Biochemist: The target is a cytochrome c from Sunxiuqinia, possibly just one domain, and the binder is a 71-residue helical minibinder.
Target sequence: MTGTQALGEPHPGKAVYQKYCLTCHQSDGSGVPGMFPPLSPNEWIADKDKMIELMLNGQSGEITVNGEVYNSLMPAHDFLSDEQIADVISYVRMSFGNDLEAVSQEEVAAAR
Starting binder: QPPFDGLSPRQRRRVIRILRRNIRRIDDQFREEEAEARRDDDVDARAERRAFARMLRARRRFLARELRRLQ

Folding the sequences together gives this model.
Amino acid sequence: MTGTQALGEPHPGKAVYQKYCLTCHQSDGSGVPGMFPPLSPNEWIADKDKMIELMLNGQSGEITVNGEVYNSLMPAHDFLSDEQIADVISYVRMSFGNDLEAVSQEEVAAAR
Amino acid sequence: QPPFDGLSPRQRRRVIRILRRNIRRIDDQFREEEAEARRDDDVDARAERRAFARMLRARRRFLARELRRLQ
Repeated sequence: MTGTQALGEPHPGKAVYQKYCLTCHQSDGSGVPGMFPPLSPNEWIADKDKMIELMLNGQSGEITVNGEVYNSLMPAHDFLSDEQIADVISYVRMSFGNDLEAVSQEEVAAAR
Repeated sequence: QPPFDGLSPRQRRRVIRILRRNIRRIDDQFREEEAEARRDDDVDARAERRAFARMLRARRRFLARELRRLQ
């Protein structure tokens, strides 16, 4: 694009979030009461290994997040590359009120 | 179902609207993925698109079921 200036690039996980996560967790990360938990700071997001396992294996049924109950279906996203999974987890961990360390694609690969 | 027991009528109506919008988004995404898969020459890219399309169908089934329970 000839008109593009040297703008700061968006986080690489943002596009992954928009394509695969936004429908359930919403553009603002608020989720859906009773169905999809919010992505604001919580015990699941704080745990790198739990986030990786969640993306690779999915989770269904009743879960508790910050004391609230959700009947959720999070399908496995293991068809995504390790880079895509690391990027989107890192994006979530620095968005929606979170300020947590990134996850590397090597950490994702090690959990497969 | 217990997760919905605490919703006010206003919250229930909001959840219904969100689920209907999400189903429409899923249907749009599904059509886009099918169209792009037909044009994409990369075997791995096509496989990724088909996996996503399968996930979209599973998500749609789940949302439609929950929407019927709420209405």
Where is the site?

Structural biologist: It spans the target's helix around Lys19, Tyr20 and Thr23, its loop from Val32 to Phe36, and the stretch from Val69 to Leu80. Every structure and effect here is computed, not measured. Each trial modifies the incumbent, the best design so far.

Biochemist: What do Pro3Tyr, Arg25Leu, Gln29Thr and Phe52Met do to the starting binder?

Structural biologist: They are predicted to be very damaging. Tyr3 reaches further, to target Glu62 and Val69, but Thr29 loses hydrogen bonds to target Lys19 and Thr23, and Met52 leaves Lys19. Binder Glu33's salt bridge to Lys19 also goes. No single substitution can be blamed.

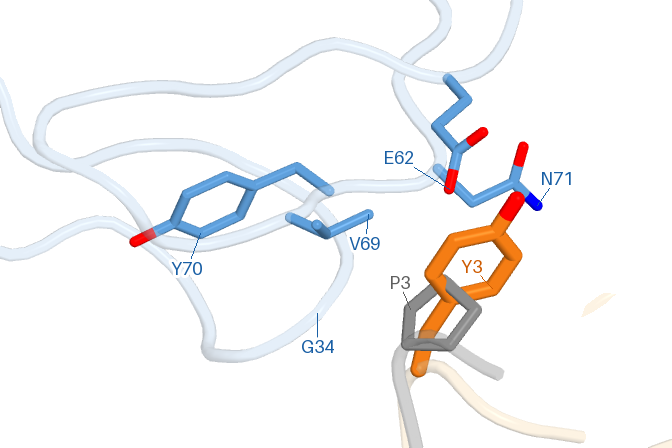
Pro3Tyr beside target Gly34, Glu62, Val69, Tyr70 and Asn71, with the old side chain gray, the new orange and the target blue. The close-ups each come from a single predicted structure, whose polar contacts are dashed; the description keeps to bonds found in a majority of the models.

Biochemist: And Leu19Phe, in the second helix?

Structural biologist: That binder is far less likely to bind, by the model. Phe19 keeps target Met35 and adds Val32, but binder Phe4 and Val15 lose contacts with that loop. The larger ring may push its neighbours away.

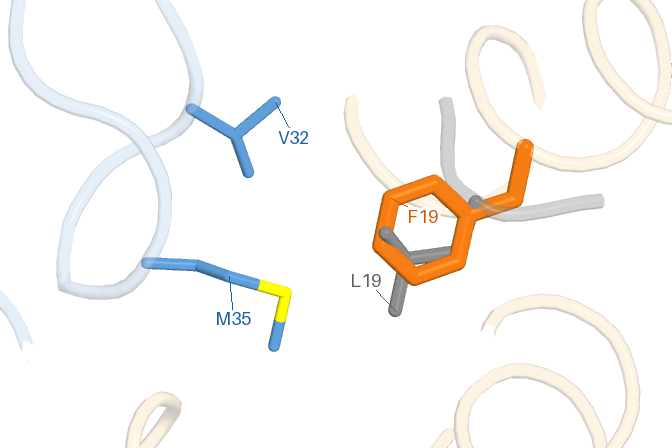
Leu19Phe with target Val32 and Met35.

Biochemist: What about Pro3Lys, Phe52Asp, Ala58Ser and Phe62Tyr?

Structural biologist: The set is predicted to be damaging. Asp52 forms a salt bridge with target Lys19 but abandons Phe79, while Tyr62 hydrogen-bonds to the target's Leu73 backbone but leaves Met35 and Ser72. The polar gains may not repay the lost packing.

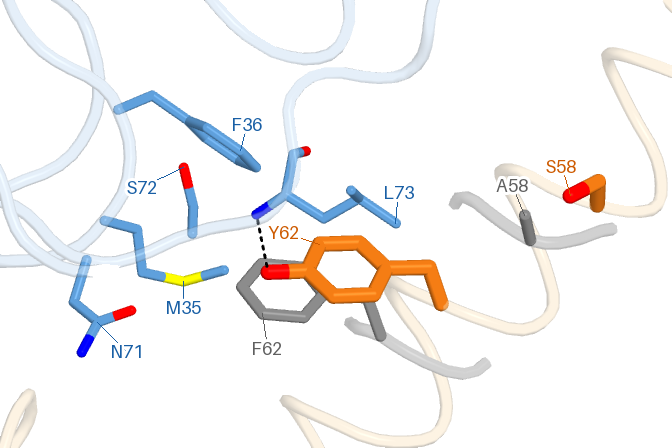
Phe62Tyr and Ala58Ser with target Met35, Phe36, Asn71, Ser72 and Leu73.

Biochemist: How does Leu63Ile, in the third helix, fare?

Structural biologist: It is predicted to be advantageous, and becomes the incumbent. Both hydrophobic side chains rest against target Phe36, so the contacts don't explain the gain.

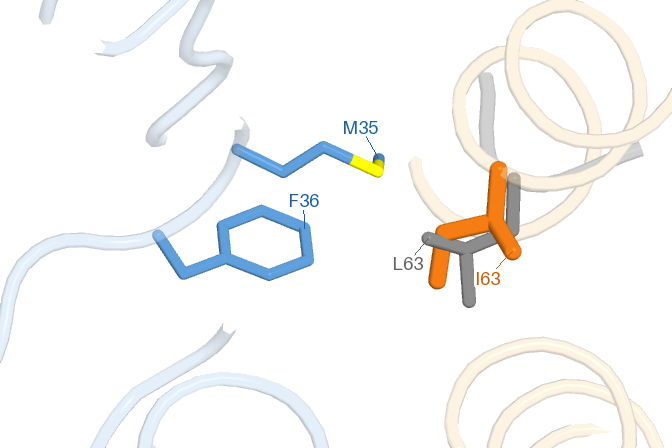
Leu63Ile with target Met35 and Phe36.

Biochemist: Next, Pro3Leu, Phe4Val, Ala51Trp and Phe62Trp?

Structural biologist: Binding becomes far less likely, by the model, which cannot place this binder reliably. In the incumbent, Ala51 meets target Phe79, while Phe4 and Phe62 touch target Met35. The tryptophans might crowd those surfaces, but that is conjecture.

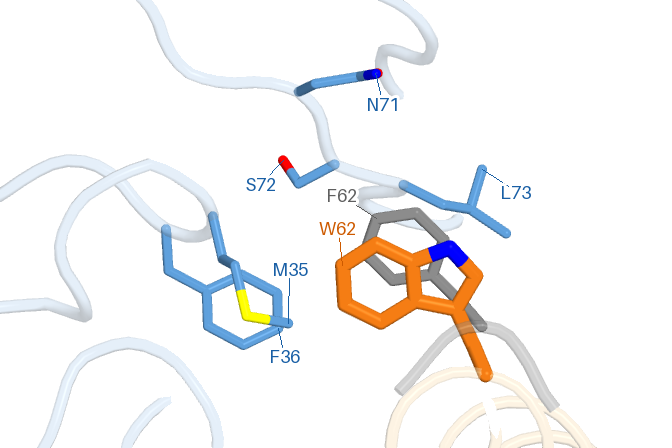
Phe62Trp with target Met35, Phe36, Asn71, Ser72 and Leu73.

Biochemist: And Pro3Glu with Glu66Arg?

Structural biologist: The pair is predicted to be tolerated, leaving the incumbent in place. Glu3 loses target Val69, while Arg66 stays against target Met35 and hydrogen-bonds to Asn71. Either charge seems acceptable at 66, perhaps because both side chains offer Met35 a nonpolar stem.

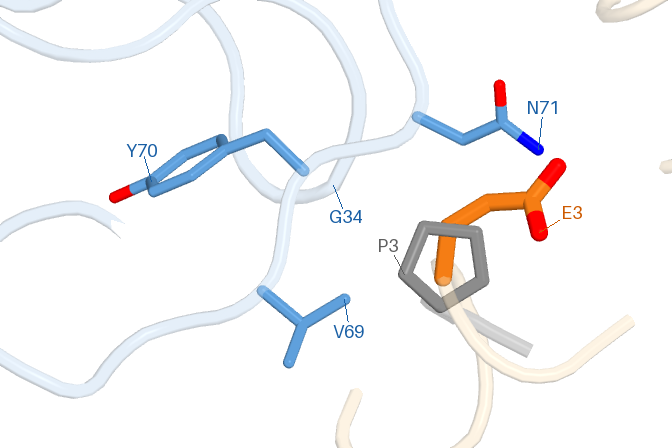
Pro3Glu with target Gly34, Val69, Tyr70 and Asn71.

Biochemist: What follows from Pro3Phe, Ala51Trp, Phe52Val and Phe62Asn?

Structural biologist: Severe damage is predicted, and the binder's position is again uncertain. The aromatic rings that covered target Tyr20, Phe79, Met35 and Phe36 are gone, a plausible cost, though Trp51 is common to both unplaceable designs.

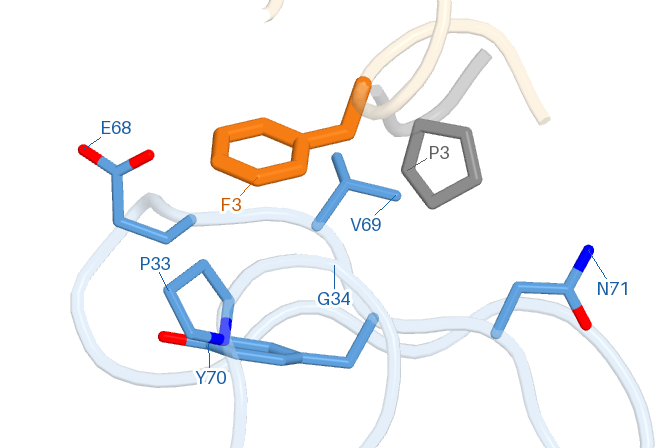
Pro3Phe with target Pro33, Gly34, Glu68, Val69, Tyr70 and Asn71.

Biochemist: What about Pro3Ala and Asn22Gln?

Structural biologist: This binder is more likely to bind, by the model, so both are carried forward. Ala3 trades target Asn71 for Tyr70, and the longer Gln22 keeps asparagine's hydrogen bond to the target's Thr23 backbone. Such small shifts don't reveal which substitution helps.

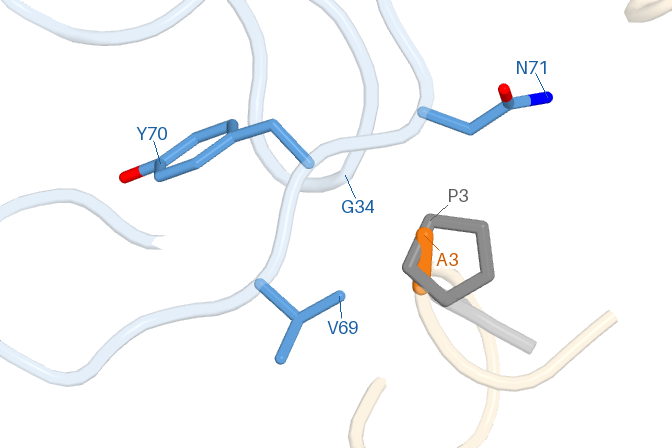
Pro3Ala with target Gly34, Val69, Tyr70 and Asn71.

Biochemist: Then Gln1Asn, Leu7Phe, Glu48His and Arg59Ile?

Structural biologist: Together they are predicted to be advantageous, giving a new incumbent. Asn1 hydrogen-bonds to the target's Gly34 backbone, and Phe7 lies against target Pro33, which leucine only grazed. His48 hydrogen-bonds to target Tyr20 and the Phe79 backbone. Ile59 gives up arginine's hydrogen bonds but still touches target Cys24 and Pro75. Rings suit proline and aromatic surfaces, though the credit cannot be divided.

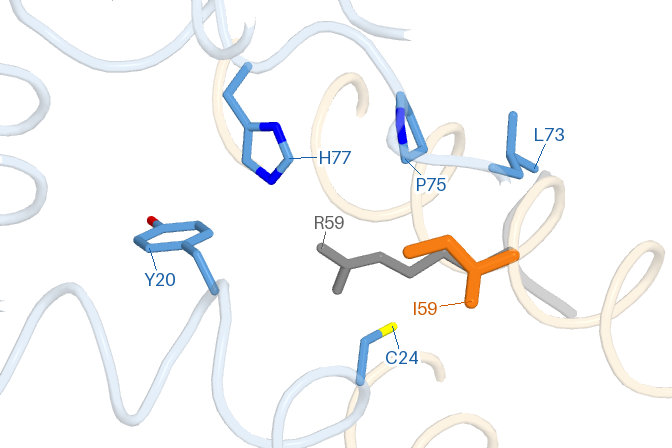
Arg59Ile with target Tyr20, Cys24, Leu73, Pro75 and His77.

Biochemist: And Arg25Gln with Ile63Leu?

Structural biologist: The model predicts that they are tolerated, and the incumbent stays. Gln25 loses hydrogen bonds to target Gln18 and Thr23, while Leu63 still meets target Phe36. Neither those bonds nor isoleucine appears essential here.

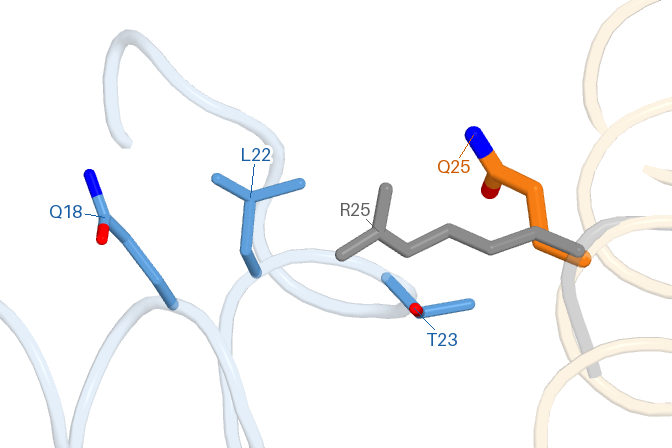
Arg25Gln with target Gln18, Leu22 and Thr23.

Biochemist: How do Phe7Trp, Arg21Pro, Ala58Glu and Ile59Tyr fare?

Structural biologist: They leave the binder less likely to bind, by the model. Trp7 adds target Gly34, Glu58 reaches target Leu73 and Pro75, and Tyr59 keeps isoleucine's partners. However, proline may distort the second helix, where binder Arg25 loses its hydrogen bonds.

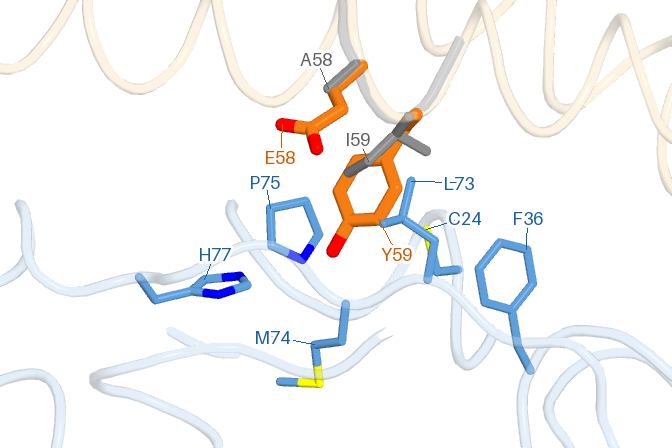
Ile59Tyr and Ala58Glu with target Cys24, Phe36, Leu73, Met74, Pro75 and His77.

Biochemist: What about Phe7Lys, Gln29Phe, Ala58Leu and Glu66Gln?

Structural biologist: That combination is predicted to be highly damaging. Lys7 leaves target Pro33, as does binder Val15, and Phe29 cannot make glutamine's hydrogen bonds to target Lys19 and Thr23. Contacts at 58 and 66 are unchanged. A loosened hold on the Pro33 loop may contribute.

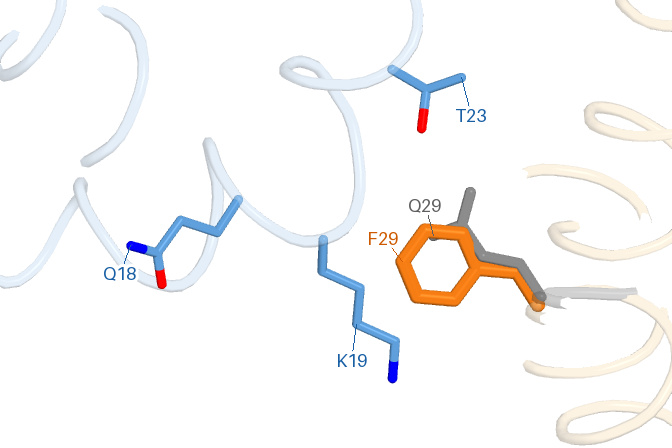
Gln29Phe with target Gln18, Lys19 and Thr23.

Biochemist: And Gln29Leu alone?

Structural biologist: It is predicted to be tolerated, without displacing the incumbent. Leucine only brushes target Lys19 and Thr23, so glutamine's hydrogen bonds look dispensable, and their loss alone probably doesn't explain the earlier setbacks.

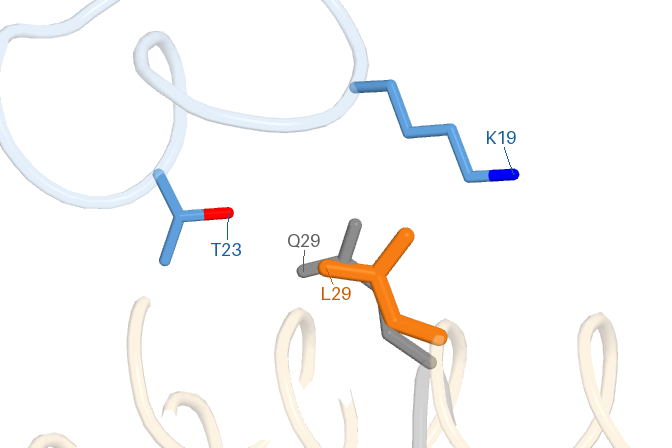
Gln29Leu with target Lys19 and Thr23.

Biochemist: Next, Ile18Glu, Arg49His, Ile59Ala and Phe62Arg?

Structural biologist: Damage is predicted. Glu18 hydrogen-bonds to target Gln26, and His49 removes a positive charge near target Lys19. But Ala59 loses target Cys24, and Arg62 exchanges target Met35 and Phe36 for hydrogen bonds to Asn71. Uncovering that hydrophobic surface may outweigh the gains.

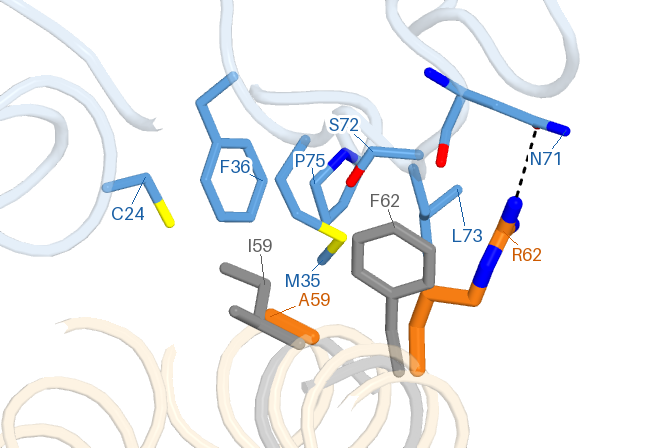
Phe62Arg and Ile59Ala with target Cys24, Met35, Phe36, Asn71, Ser72, Leu73 and Pro75.

Biochemist: What do Phe7Tyr, Gln11Met, Glu33Phe and Arg49Ser do?

Structural biologist: By the model, the result is less likely to bind. Tyr7 adds hydrogen bonds to the backbone of target Pro33 and Gly34, and Met11 settles against Pro33. Phe33 touches target Lys19 but cannot form glutamate's salt bridge, a possible cost that Ser49's removal of a like charge may not offset.

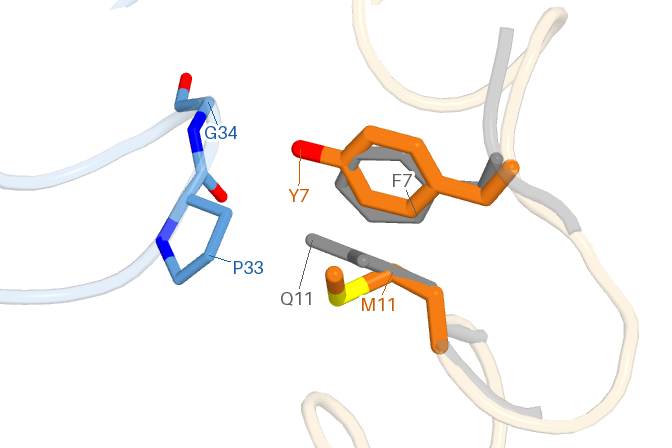
Phe7Tyr and Gln11Met with target Pro33 and Gly34.

Biochemist: And Gln11Lys?

Structural biologist: Little change is predicted, so the incumbent stands. Glutamine only skims target Pro33 and lysine makes no lasting contact, suggesting a peripheral position.

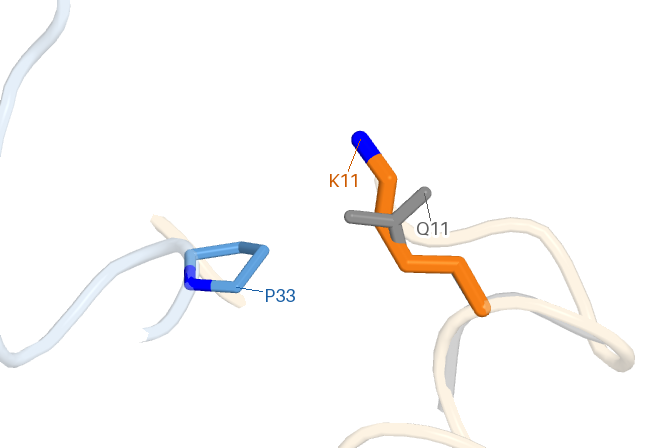
Gln11Lys with target Pro33.

Biochemist: What about Ala3Asn, Phe7Val, Arg21Leu and Phe52Tyr?

Structural biologist: They are predicted to be damaging. Asn3 and Tyr52 gain backbone hydrogen bonds to target Gly34 and Lys19, respectively, while binder Asn1 and Gln29 lose their bonds. Val7 no longer reaches target Pro33, perhaps being too short.

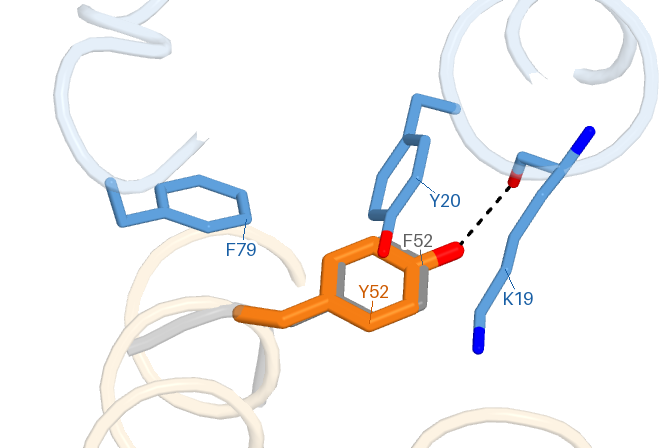
Phe52Tyr with target Lys19, Tyr20 and Phe79.

Biochemist: How about Phe7His, Glu33Ser, Ile59Asp and Glu66Ser?

Structural biologist: The model makes this binder less likely to bind. His7 and Ser66 keep their partners, but Ser33 loses the salt bridge to target Lys19. Asp59 leaves target Cys24 and puts a charge against Pro75, which may be unfavorable.

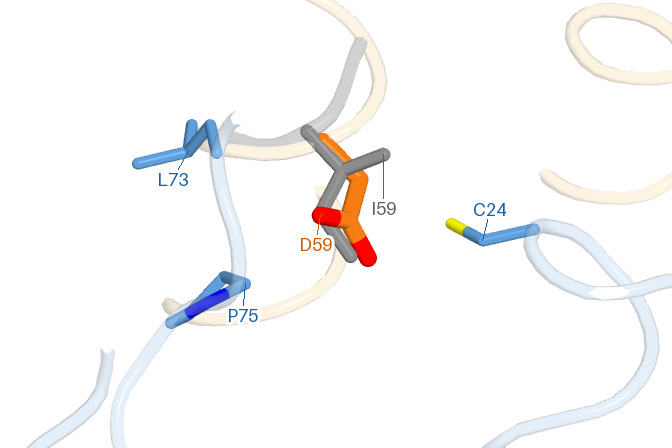
Ile59Asp with target Cys24, Leu73 and Pro75.

Biochemist: And Met55Asn?

Structural biologist: That substitution is predicted to be tolerated, and is not carried forward. Asparagine keeps target Pro75 and loses His77 and Phe79, but a hydrogen bond to the Ala76 backbone may compensate.

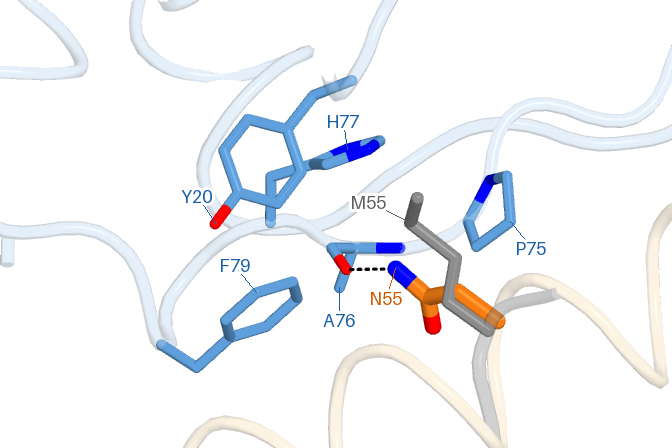
Met55Asn with target Tyr20, Pro75, Ala76, His77 and Phe79.

Biochemist: Which design is best overall?

Structural biologist: The one carrying Gln1Asn, Pro3Ala, Leu7Phe, Asn22Gln, Glu48His, Arg59Ile and Leu63Ile. By the model, it is far more likely to bind than the start, and its interface is confidently predicted.
Final binder: NPAFDGFSPRQRRRVIRILRRQIRRIDDQFREEEAEARRDDDVDARAHRRAFARMLRAIRRFIARELRRLQ

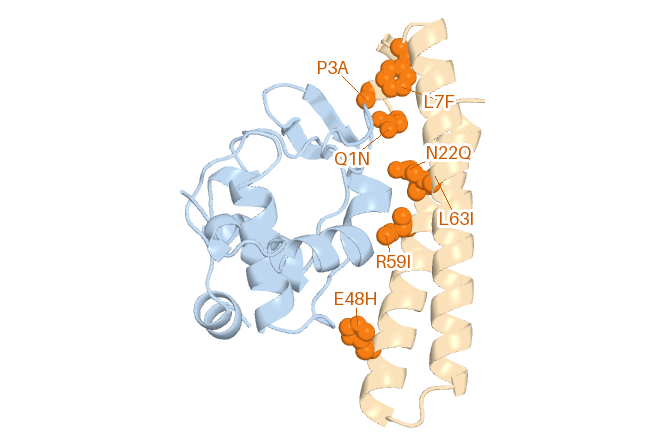
The final complex, with the target pale blue, the binder pale orange and side chains differing from the start as orange spheres.

Biochemist: So what does this target want from a binder?

Structural biologist: The predictions favor hydrophobic cover for two surfaces. Binder Phe4, Phe7, Val15, Leu19, Phe62 and Ile63 cover the target loop from Pro33 to Phe36. Binder His48, a small Ala51, Phe52 and Ile59 cover target Tyr20, Cys24, Pro75 and Phe79. Polar support comes from binder Gln22 at the target's Thr23 backbone and acidic Glu33 at target Lys19, while positions 11, 25, 29, 55 and 66 accept some variation.

The predictions argue most directly against phenylalanine at 19. Less certainly, because these come in groups, they disfavor tryptophan at 51, proline at 21, non-ring side chains at 7, losing Glu33, and trading packing at 52 or 62 for polar contacts.